Student: Which surface of the target, a bacterial HMA domain-containing protein, does this antibody Fv cover?
The target: MSDQKVKIDVLTLDSVQCAACGYMMESIAAMPPDVQEMIEYKEWSIKTKSGIGKFLELNGKVLPTICIEGDLVFESIIPQYEELIDELAKRAPTPEMSERIKSLRDVGFDFDNIKANLQKAGSGLNTRAD
The starting binder: VH: QVQLQESGPGLVKPSETLSLTCTVSGFSVTSYDLHWVRQAPGKGLEWLGVIYPNGITNYNTPFTSRLTISVDTSKNQFSLKLSSVTAADTAVYYCARSILMALDHWGQGTLVTVSS VL: EIVLTQSPDFQSVTPKEKVTITCRASQSVQHLLHWYQQKPDQSPKLLIKHATTLASGIPSRFSGSGSGTDFTLTINSLEAEDAATYYCQQNFAYPFTFGQGTKLEIK

In silico complex, binder last:
Amino acid sequence: MSDQKVKIDVLTLDSVQCAACGYMMESIAAMPPDVQEMIEYKEWSIKTKSGIGKFLELNGKVLPTICIEGDLVFESIIPQYEELIDELAKRAPTPEMSERIKSLRDVGFDFDNIKANLQKAGSGLNTRAD
Amino acid sequence: QVQLQESGPGLVKPSETLSLTCTVSGFSVTSYDLHWVRQAPGKGLEWLGVIYPNGITNYNTPFTSRLTISVDTSKNQFSLKLSSVTAADTAVYYCARSILMALDHWGQGTLVTVSS
Amino acid sequence: EIVLTQSPDFQSVTPKEKVTITCRASQSVQHLLHWYQQKPDQSPKLLIKHATTLASGIPSRFSGSGSGTDFTLTINSLEAEDAATYYCQQNFAYPFTFGQGTKLEIK
Repeated sequence: MSDQKVKIDVLTLDSVQCAACGYMMESIAAMPPDVQEMIEYKEWSIKTKSGIGKFLELNGKVLPTICIEGDLVFESIIPQYEELIDELAKRAPTPEMSERIKSLRDVGFDFDNIKANLQKAGSGLNTRAD
Repeated sequence: QVQLQESGPGLVKPSETLSLTCTVSGFSVTSYDLHWVRQAPGKGLEWLGVIYPNGITNYNTPFTSRLTISVDTSKNQFSLKLSSVTAADTAVYYCARSILMALDHWGQGTLVTVSS
Repeated sequence: EIVLTQSPDFQSVTPKEKVTITCRASQSVQHLLHWYQQKPDQSPKLLIKHATTLASGIPSRFSGSGSGTDFTLTINSLEAEDAATYYCQQNFAYPFTFGQGTKLEIK
């Protein structure tokens, strides 16, 4: 029951050509810990075969794009914290999770754990050169 | 407590390479986006470039052929090398870090004079 | 390259007055616009991030507004220590750029 998470897919290019790609990934990684427990996210770079496949699967149009539960939600638009919360809450797998996400709307970004959160997510935009 | 401090020669001859080091404490050079910014005397701020934790760099357009930013993880430092300097490169050089692209901590700055 | 144009270049102001500084971007930077304060002989200090968010430790008399291309930094009741040069900066697109600066002096 509580093992369901809101799925986020970020369609990107790379940090050399796309500063906004890094910002999108960092913005999601900066969500506060209680939100981090309710989301899972992955970066899909079109410089990779799997990333091109995901872009086509989701009917991607522009880069970067934040996709939530398969919807193209922020297409070349950098969301603010509250916008991210609102769109996550709309797509939460249960009404209980939706209300929990909404209750965190006033918390704001948490900058202390961005790197650790990106590593957990397997994101590589600012750490891709592994 | 987060600190950044620039070091290096204050005087560089024209055509030579300007080399600066930023020593950081309170955080790891592998964990944050790291920038160099300069300010010519009496002028505004000019962004030079960034190095990301994954080693990817991006340099301001006029500097793409002359600028190298690199990291020394064993010393918790990052550096700037600017080749073929001229008097136009005389400036105060700042190192800084960013979170969500805002430069939240800056070094004190170091003046580098290119003597013609 | 995105050019940031600040207005005014210079302003001499009386303590306790409200001060408004604008920054116009040559193309949209969404909310990825930041403000810095630089006092004489000091390094820049982050005031406002992401157009509207006050940085840690910054007095509440400072505020930021705007999105897209038009941004404003406001000092609601100017204090003597606010004499400084103020810069806007965008990180939406490479190369990252600063405005030319706005110098505030106290009358």

Tutor: It covers a helix bearing Ala19, Tyr23 and Glu26, the loop around Val16, and patches around Ile78, Phe111 and Arg128. Binder residues are marked heavy or light, and numbering is sequential along each chain. The structures, and whether a mutation strengthens, weakens or preserves binding, are computed rather than measured.

Student: Does the binder get stickier with alanine in place of heavy Tyr52, valine in place of heavy Met101, tyrosine in place of light Leu32 and isoleucine in place of light Thr52?

Tutor: No, far less sticky, by prediction. Heavy Met101 and light Leu32 originally rest against target Tyr23, the leucine also reaching Ile78, while the other two lack steady contacts. The variant has no reliable pose. Disturbed packing around Tyr23 is plausible, but no single mutation can be blamed.

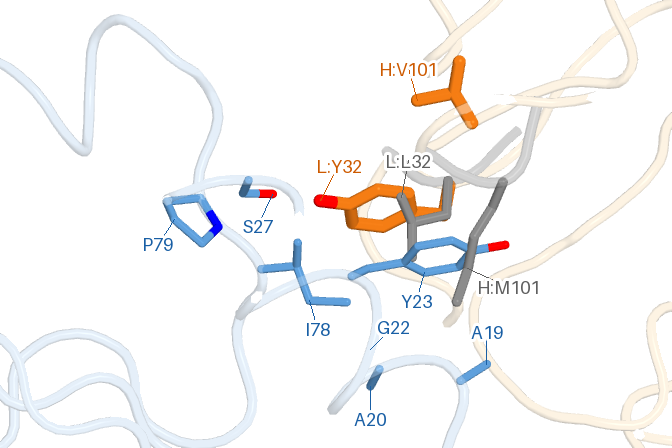
Light Leu32 to tyrosine and heavy Met101 to valine near target Tyr23 and Ile78, with old side chains gray, new ones orange and target residues blue. Only one of the repeated predictions is pictured each time, with dashes for its possible hydrogen bonds; the text follows the consensus of the predictions, so the two can differ.

Student: Is the binder improved by isoleucine in place of light Gln30 and glutamine in place of light His31?

Tutor: It appears not; predicted binding worsens greatly. Both original residues hydrogen-bond to the backbone of the target's Ile78 loop, and the histidine lies against Ile78 and Gln80. Losing that hold may explain why the variant cannot be placed confidently.

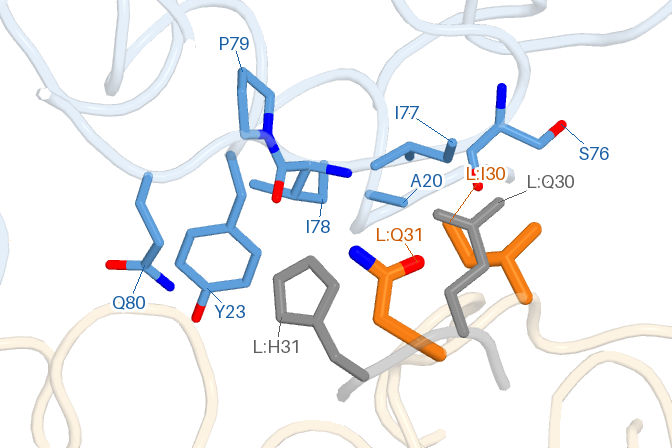
Light His31 to glutamine and light Gln30 to isoleucine beside target Ser76, Ile78 and Gln80.

Student: Tell me whether phenylalanine in place of heavy Tyr52 and leucine in place of light Phe92 leave binding better or worse.

Tutor: Better, as modelled, and this becomes the running best. Without its hydroxyl, the heavy 52 ring settles against target Arg128. Light 92 trades packing against Ile78 for glancing contact with Ala19, Ala20 and Ile78. Their contributions cannot be separated.

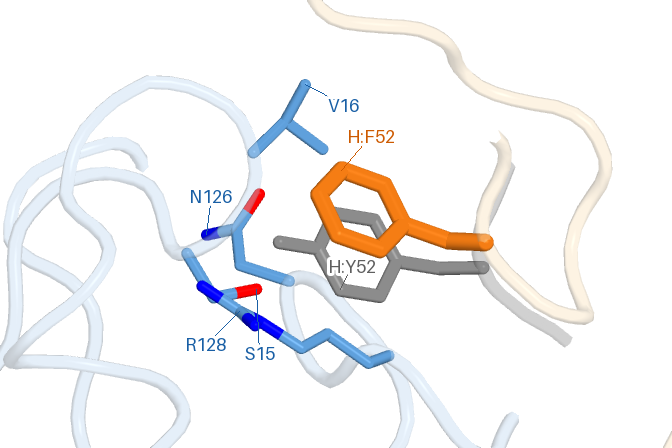
Heavy Tyr52 to phenylalanine near target Val16 and Arg128.

Student: Say we put arginine in place of light Tyr94. Gain, loss, or no real change?

Tutor: A large predicted loss. Arginine keeps the contact with target Ala19 and adds a hydrogen bond to the Ser15 backbone, while light His50 gains Phe111. These contacts don't explain the drop; perhaps a flexible, charged chain suits this spot less than a ring.

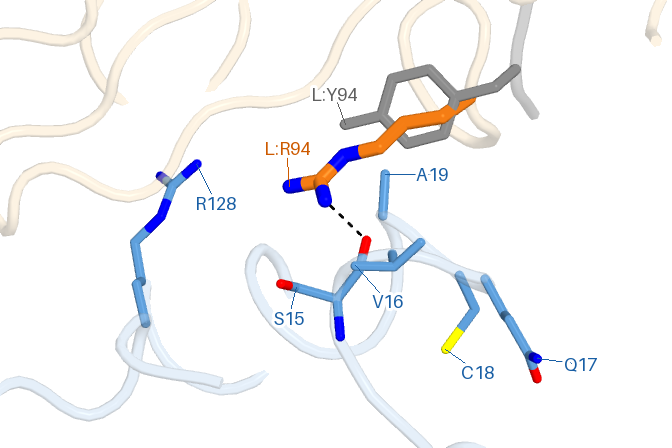
Light Tyr94 to arginine beside target Ser15 and Ala19.

Student: Does glutamate in place of heavy Phe52 make the binder stickier?

Tutor: No, it is expected to be much less sticky. The ring lies against target Arg128, and although glutamate could in principle pair with arginine, no dependable pose emerges. The position seems to prefer a nonpolar ring.

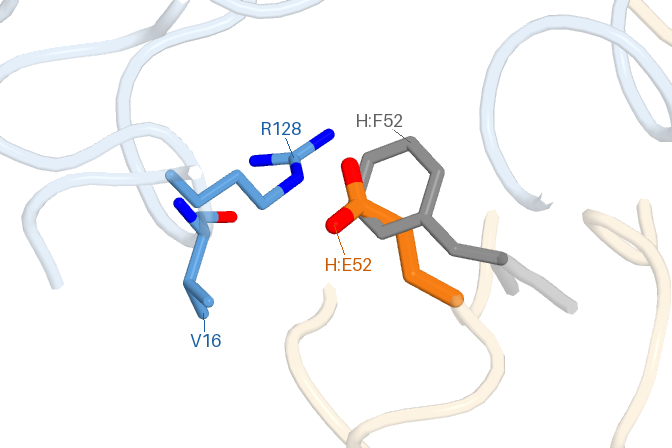
Heavy Phe52 to glutamate near target Val16 and Arg128.

Student: Is it improved by phenylalanine in place of heavy Asp33, glycine in place of light His31, aspartate in place of light Leu92 and arginine in place of light Tyr94?

Tutor: It appears not; computed binding falls sharply, and the pose is uncertain. This step removes heavy Asp33's salt bridge to target Arg128 and light His31's packing against Ile78 and Gln80, and brings charges near Ala19. The arginine is already unfavorable alone.

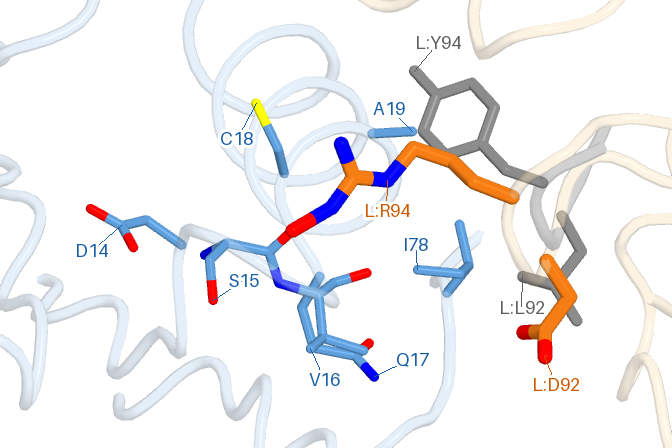
Light Tyr94 to arginine and light Leu92 to aspartate near target Val16, Ala19 and Ile78.

Student: Better or worse with aspartate in place of heavy Asn54 and isoleucine in place of light Gln30?

Tutor: Far worse in the prediction, with no settled pose. Heavy Asn54 only grazes target Thr127, Arg128 and Asp130, whereas light Gln30 hydrogen-bonds to the backbone of Ser76 and Ile78. Isoleucine's side chain cannot do that, making it the likelier cause.

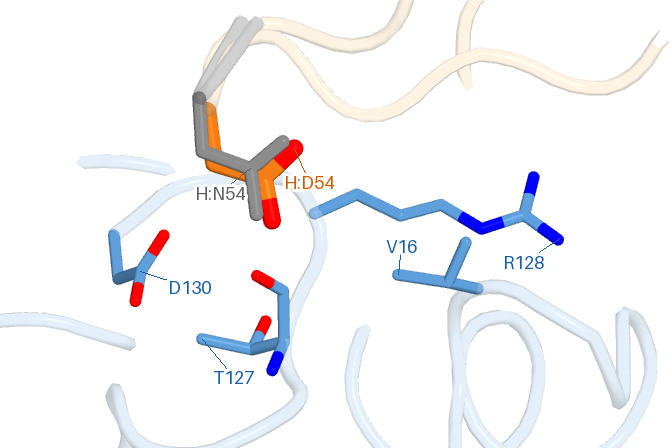
Heavy Asn54 to aspartate, overlaid on the earlier pose, near target Thr127, Arg128 and Asp130.

Student: Suppose we put leucine in place of light Phe96. Gain or loss?

Tutor: A predicted gain, carried forward. The ring touches target Ala19, while leucine has no lasting contact. Elsewhere, heavy Leu100 gains Tyr23 and Ser27, heavy Met101 moves from Tyr23 to Ala19, and light Asn91 loses a backbone hydrogen bond to Tyr23. The benefit may come from this repacking.

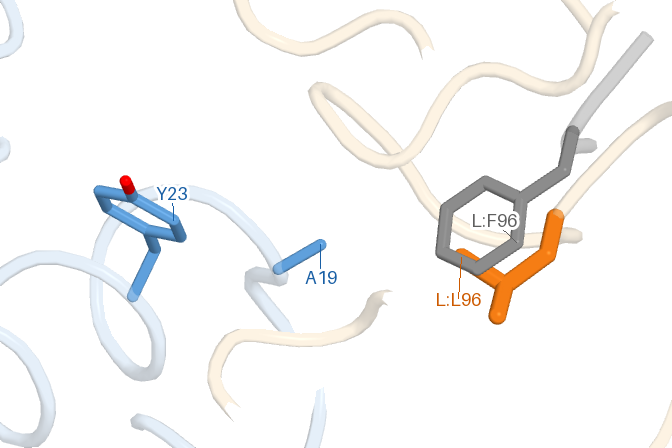
Light Phe96 to leucine near target Ala19 and Tyr23.

Student: Is it stickier with valine in place of heavy Phe52, isoleucine in place of heavy Leu100, tyrosine in place of light Gln30 and phenylalanine in place of light Ala93?

Tutor: No, far less sticky in the model, and the pose shifts. Heavy 52 loses target Val16, heavy 100 loses Glu26, light 30 loses its hydrogen bonds, and heavy Asp33's salt bridge, by now with Lys115, breaks. New contacts, including light Phe93 against Leu13 and Cys18, apparently cannot compensate.

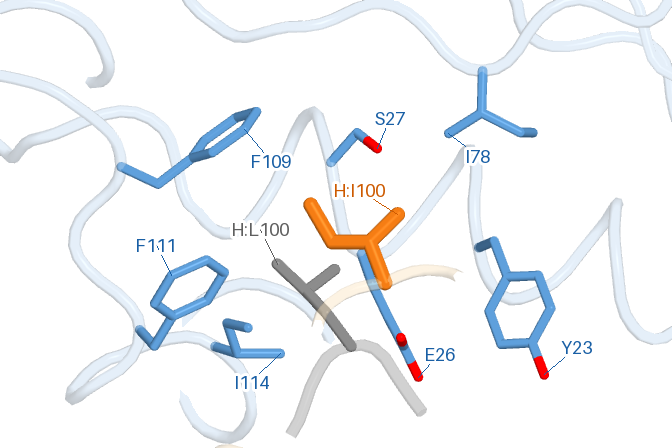
Heavy Leu100 to isoleucine among target Tyr23, Glu26, Phe109 and Phe111.

Student: Is the binder improved by arginine in place of heavy Asp33?

Tutor: It appears not; predicted binding worsens. Aspartate sits near the like-charged target Glu26 but pairs with Lys115. Arginine instead pairs with Glu26 and hydrogen-bonds to the Gly22 backbone, while heavy Met101 loses Ala19 and light Lys49 loses Phe111. Those losses may outweigh the relieved repulsion.

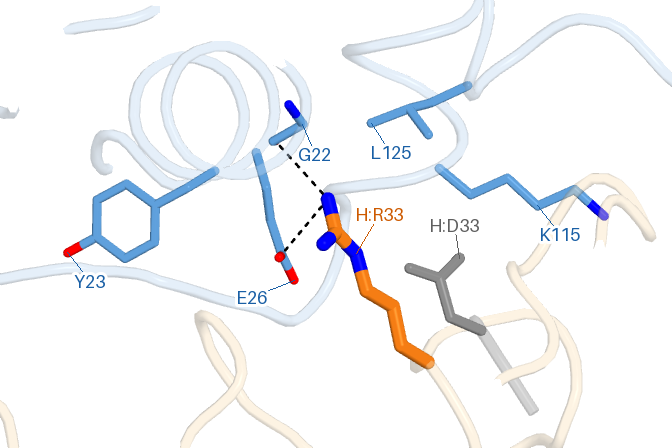
Heavy Asp33 to arginine near target Gly22, Glu26 and Lys115.

Student: Is binding better or worse than the running best with aspartate in place of heavy Asn54, glycine in place of heavy Ile56, and phenylalanine in place of both light His31 and light Leu92?

Tutor: Better, by computation, and all four stay. Light Phe31 keeps target Ile78 and Gln80 and adds Tyr23 and Pro79, a largely nonpolar surface that should suit a ring. Light Phe92 keeps a backbone hydrogen bond with Ala20 and now packs there too. Heavy 54 exchanges Leu125 and Asn126 for Arg128, while heavy 56 mostly releases Val16. No mutation earns the credit alone.

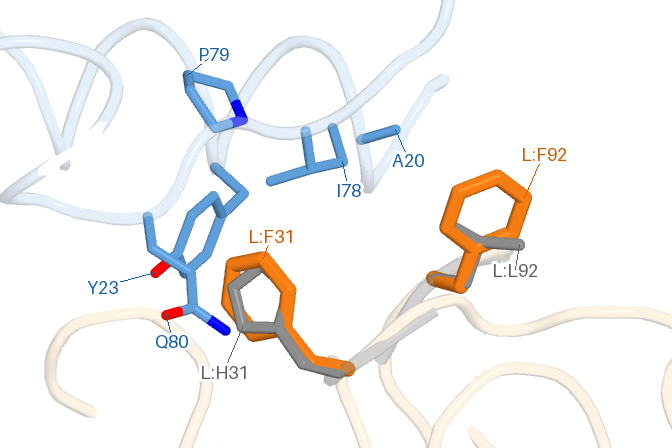
Light His31 and light Leu92, each changed to phenylalanine, near target Ala20, Tyr23 and Pro79.

Student: Say we engineer histidine in place of heavy Asn58. Gain, loss, or neither?

Tutor: A steep modelled loss. Asparagine hydrogen-bonds to the backbone of target Val16, and the variant finds no convincing pose. The bulkier ring probably cannot reproduce that bond's geometry.

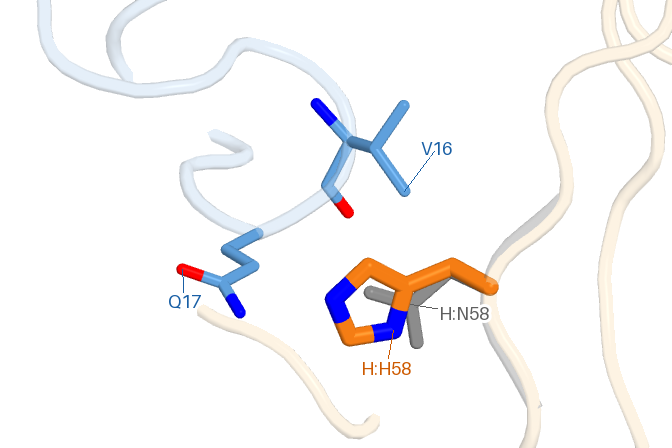
Heavy Asn58 to histidine, overlaid on the earlier pose, beside target Val16 and Gln17.

Student: On this running best, does glutamate in place of heavy Phe52 make it stickier?

Tutor: No, again predicted to be far less sticky, without a trustworthy pose. The ring now leans on target Val16, a nonpolar neighbor that presumably offers a carboxylate little.

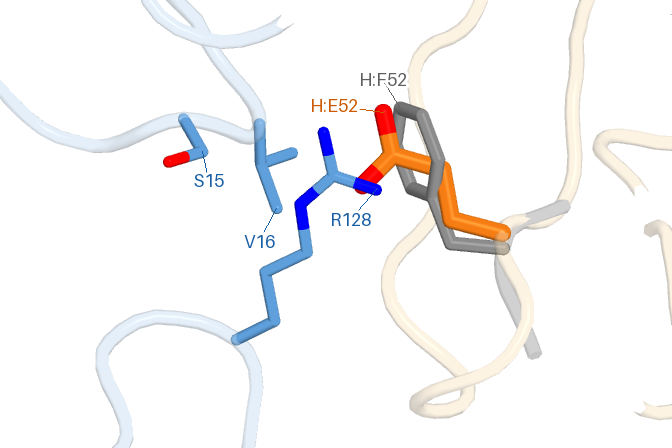
Heavy Phe52 to glutamate, overlaid on the earlier pose, near target Ser15, Val16 and Arg128.

Student: Is it improved by serine in place of light Asn91 and phenylalanine in place of light Leu96?

Tutor: It appears so; predicted binding improves, and both are kept. Asparagine skims target Ala19 and Tyr23, serine only Ala19, and the restored ring brushes Ala19 where leucine has no steady contact. Heavy Met101 trades Ala19 for Gly22, and heavy Ile99 loses Ile114. These contacts explain little, though the smaller serine may make room for the ring.

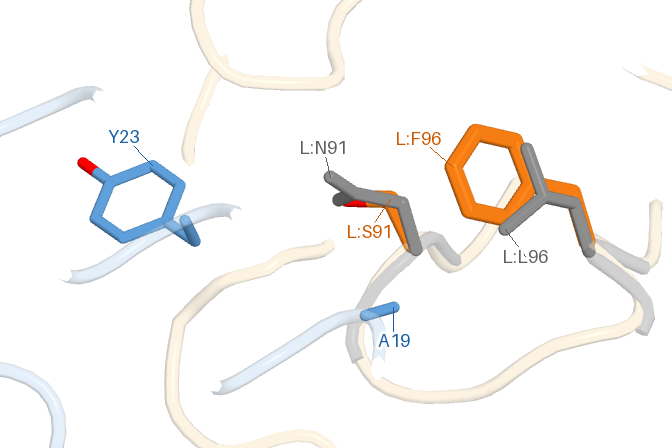
Light Asn91 to serine and light Leu96 to phenylalanine near target Ala19 and Tyr23.

Student: Which design is best overall?

Tutor: That one, predicted to bind far better than the start, with a confidently modelled interface. It differs by heavy Phe52, Asp54 and Gly56, and light Phe31 and Ser91.
Its sequence: VH: QVQLQESGPGLVKPSETLSLTCTVSGFSVTSYDLHWVRQAPGKGLEWLGVIFPDGGTNYNTPFTSRLTISVDTSKNQFSLKLSSVTAADTAVYYCARSILMALDHWGQGTLVTVSS VL: EIVLTQSPDFQSVTPKEKVTITCRASQSVQFLLHWYQQKPDQSPKLLIKHATTLASGIPSRFSGSGSGTDFTLTINSLEAEDAATYYCQQSFAYPFTFGQGTKLEIK

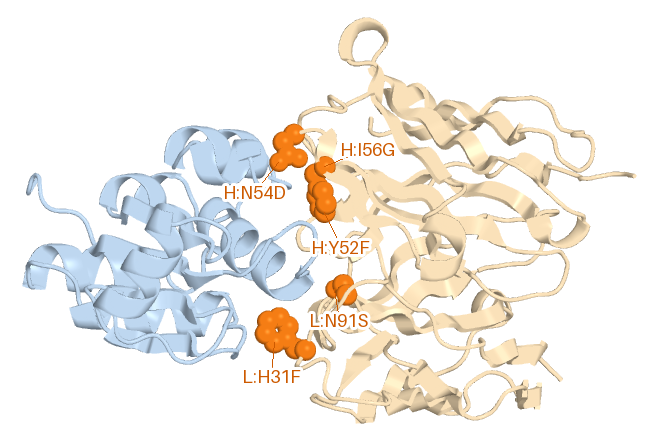
The whole final complex, target pale blue and binder pale orange, with side chains that differ from the start as orange spheres.

Student: What does this target want from a binder?

Tutor: The predictions favor nonpolar packing around target Tyr23, supplied by heavy Leu100 and Met101 and light Phe31 and Leu32, with heavy Ile99 and Leu100 covering Phe111. They favor rings at heavy 52 and light 94 against the Val16 loop, and amides at heavy 58 and light 30 to hydrogen-bond with the target's backbone. At heavy 33, aspartate paired with Lys115 fares better than arginine.

They argue against glutamate at heavy 52, arginine at light 94 and histidine at heavy 58. Every step replacing light Gln30 also fares badly, though always alongside other mutations. Light 91 and 96 are best considered together, since the preferred residue at 96 may depend on its neighbors.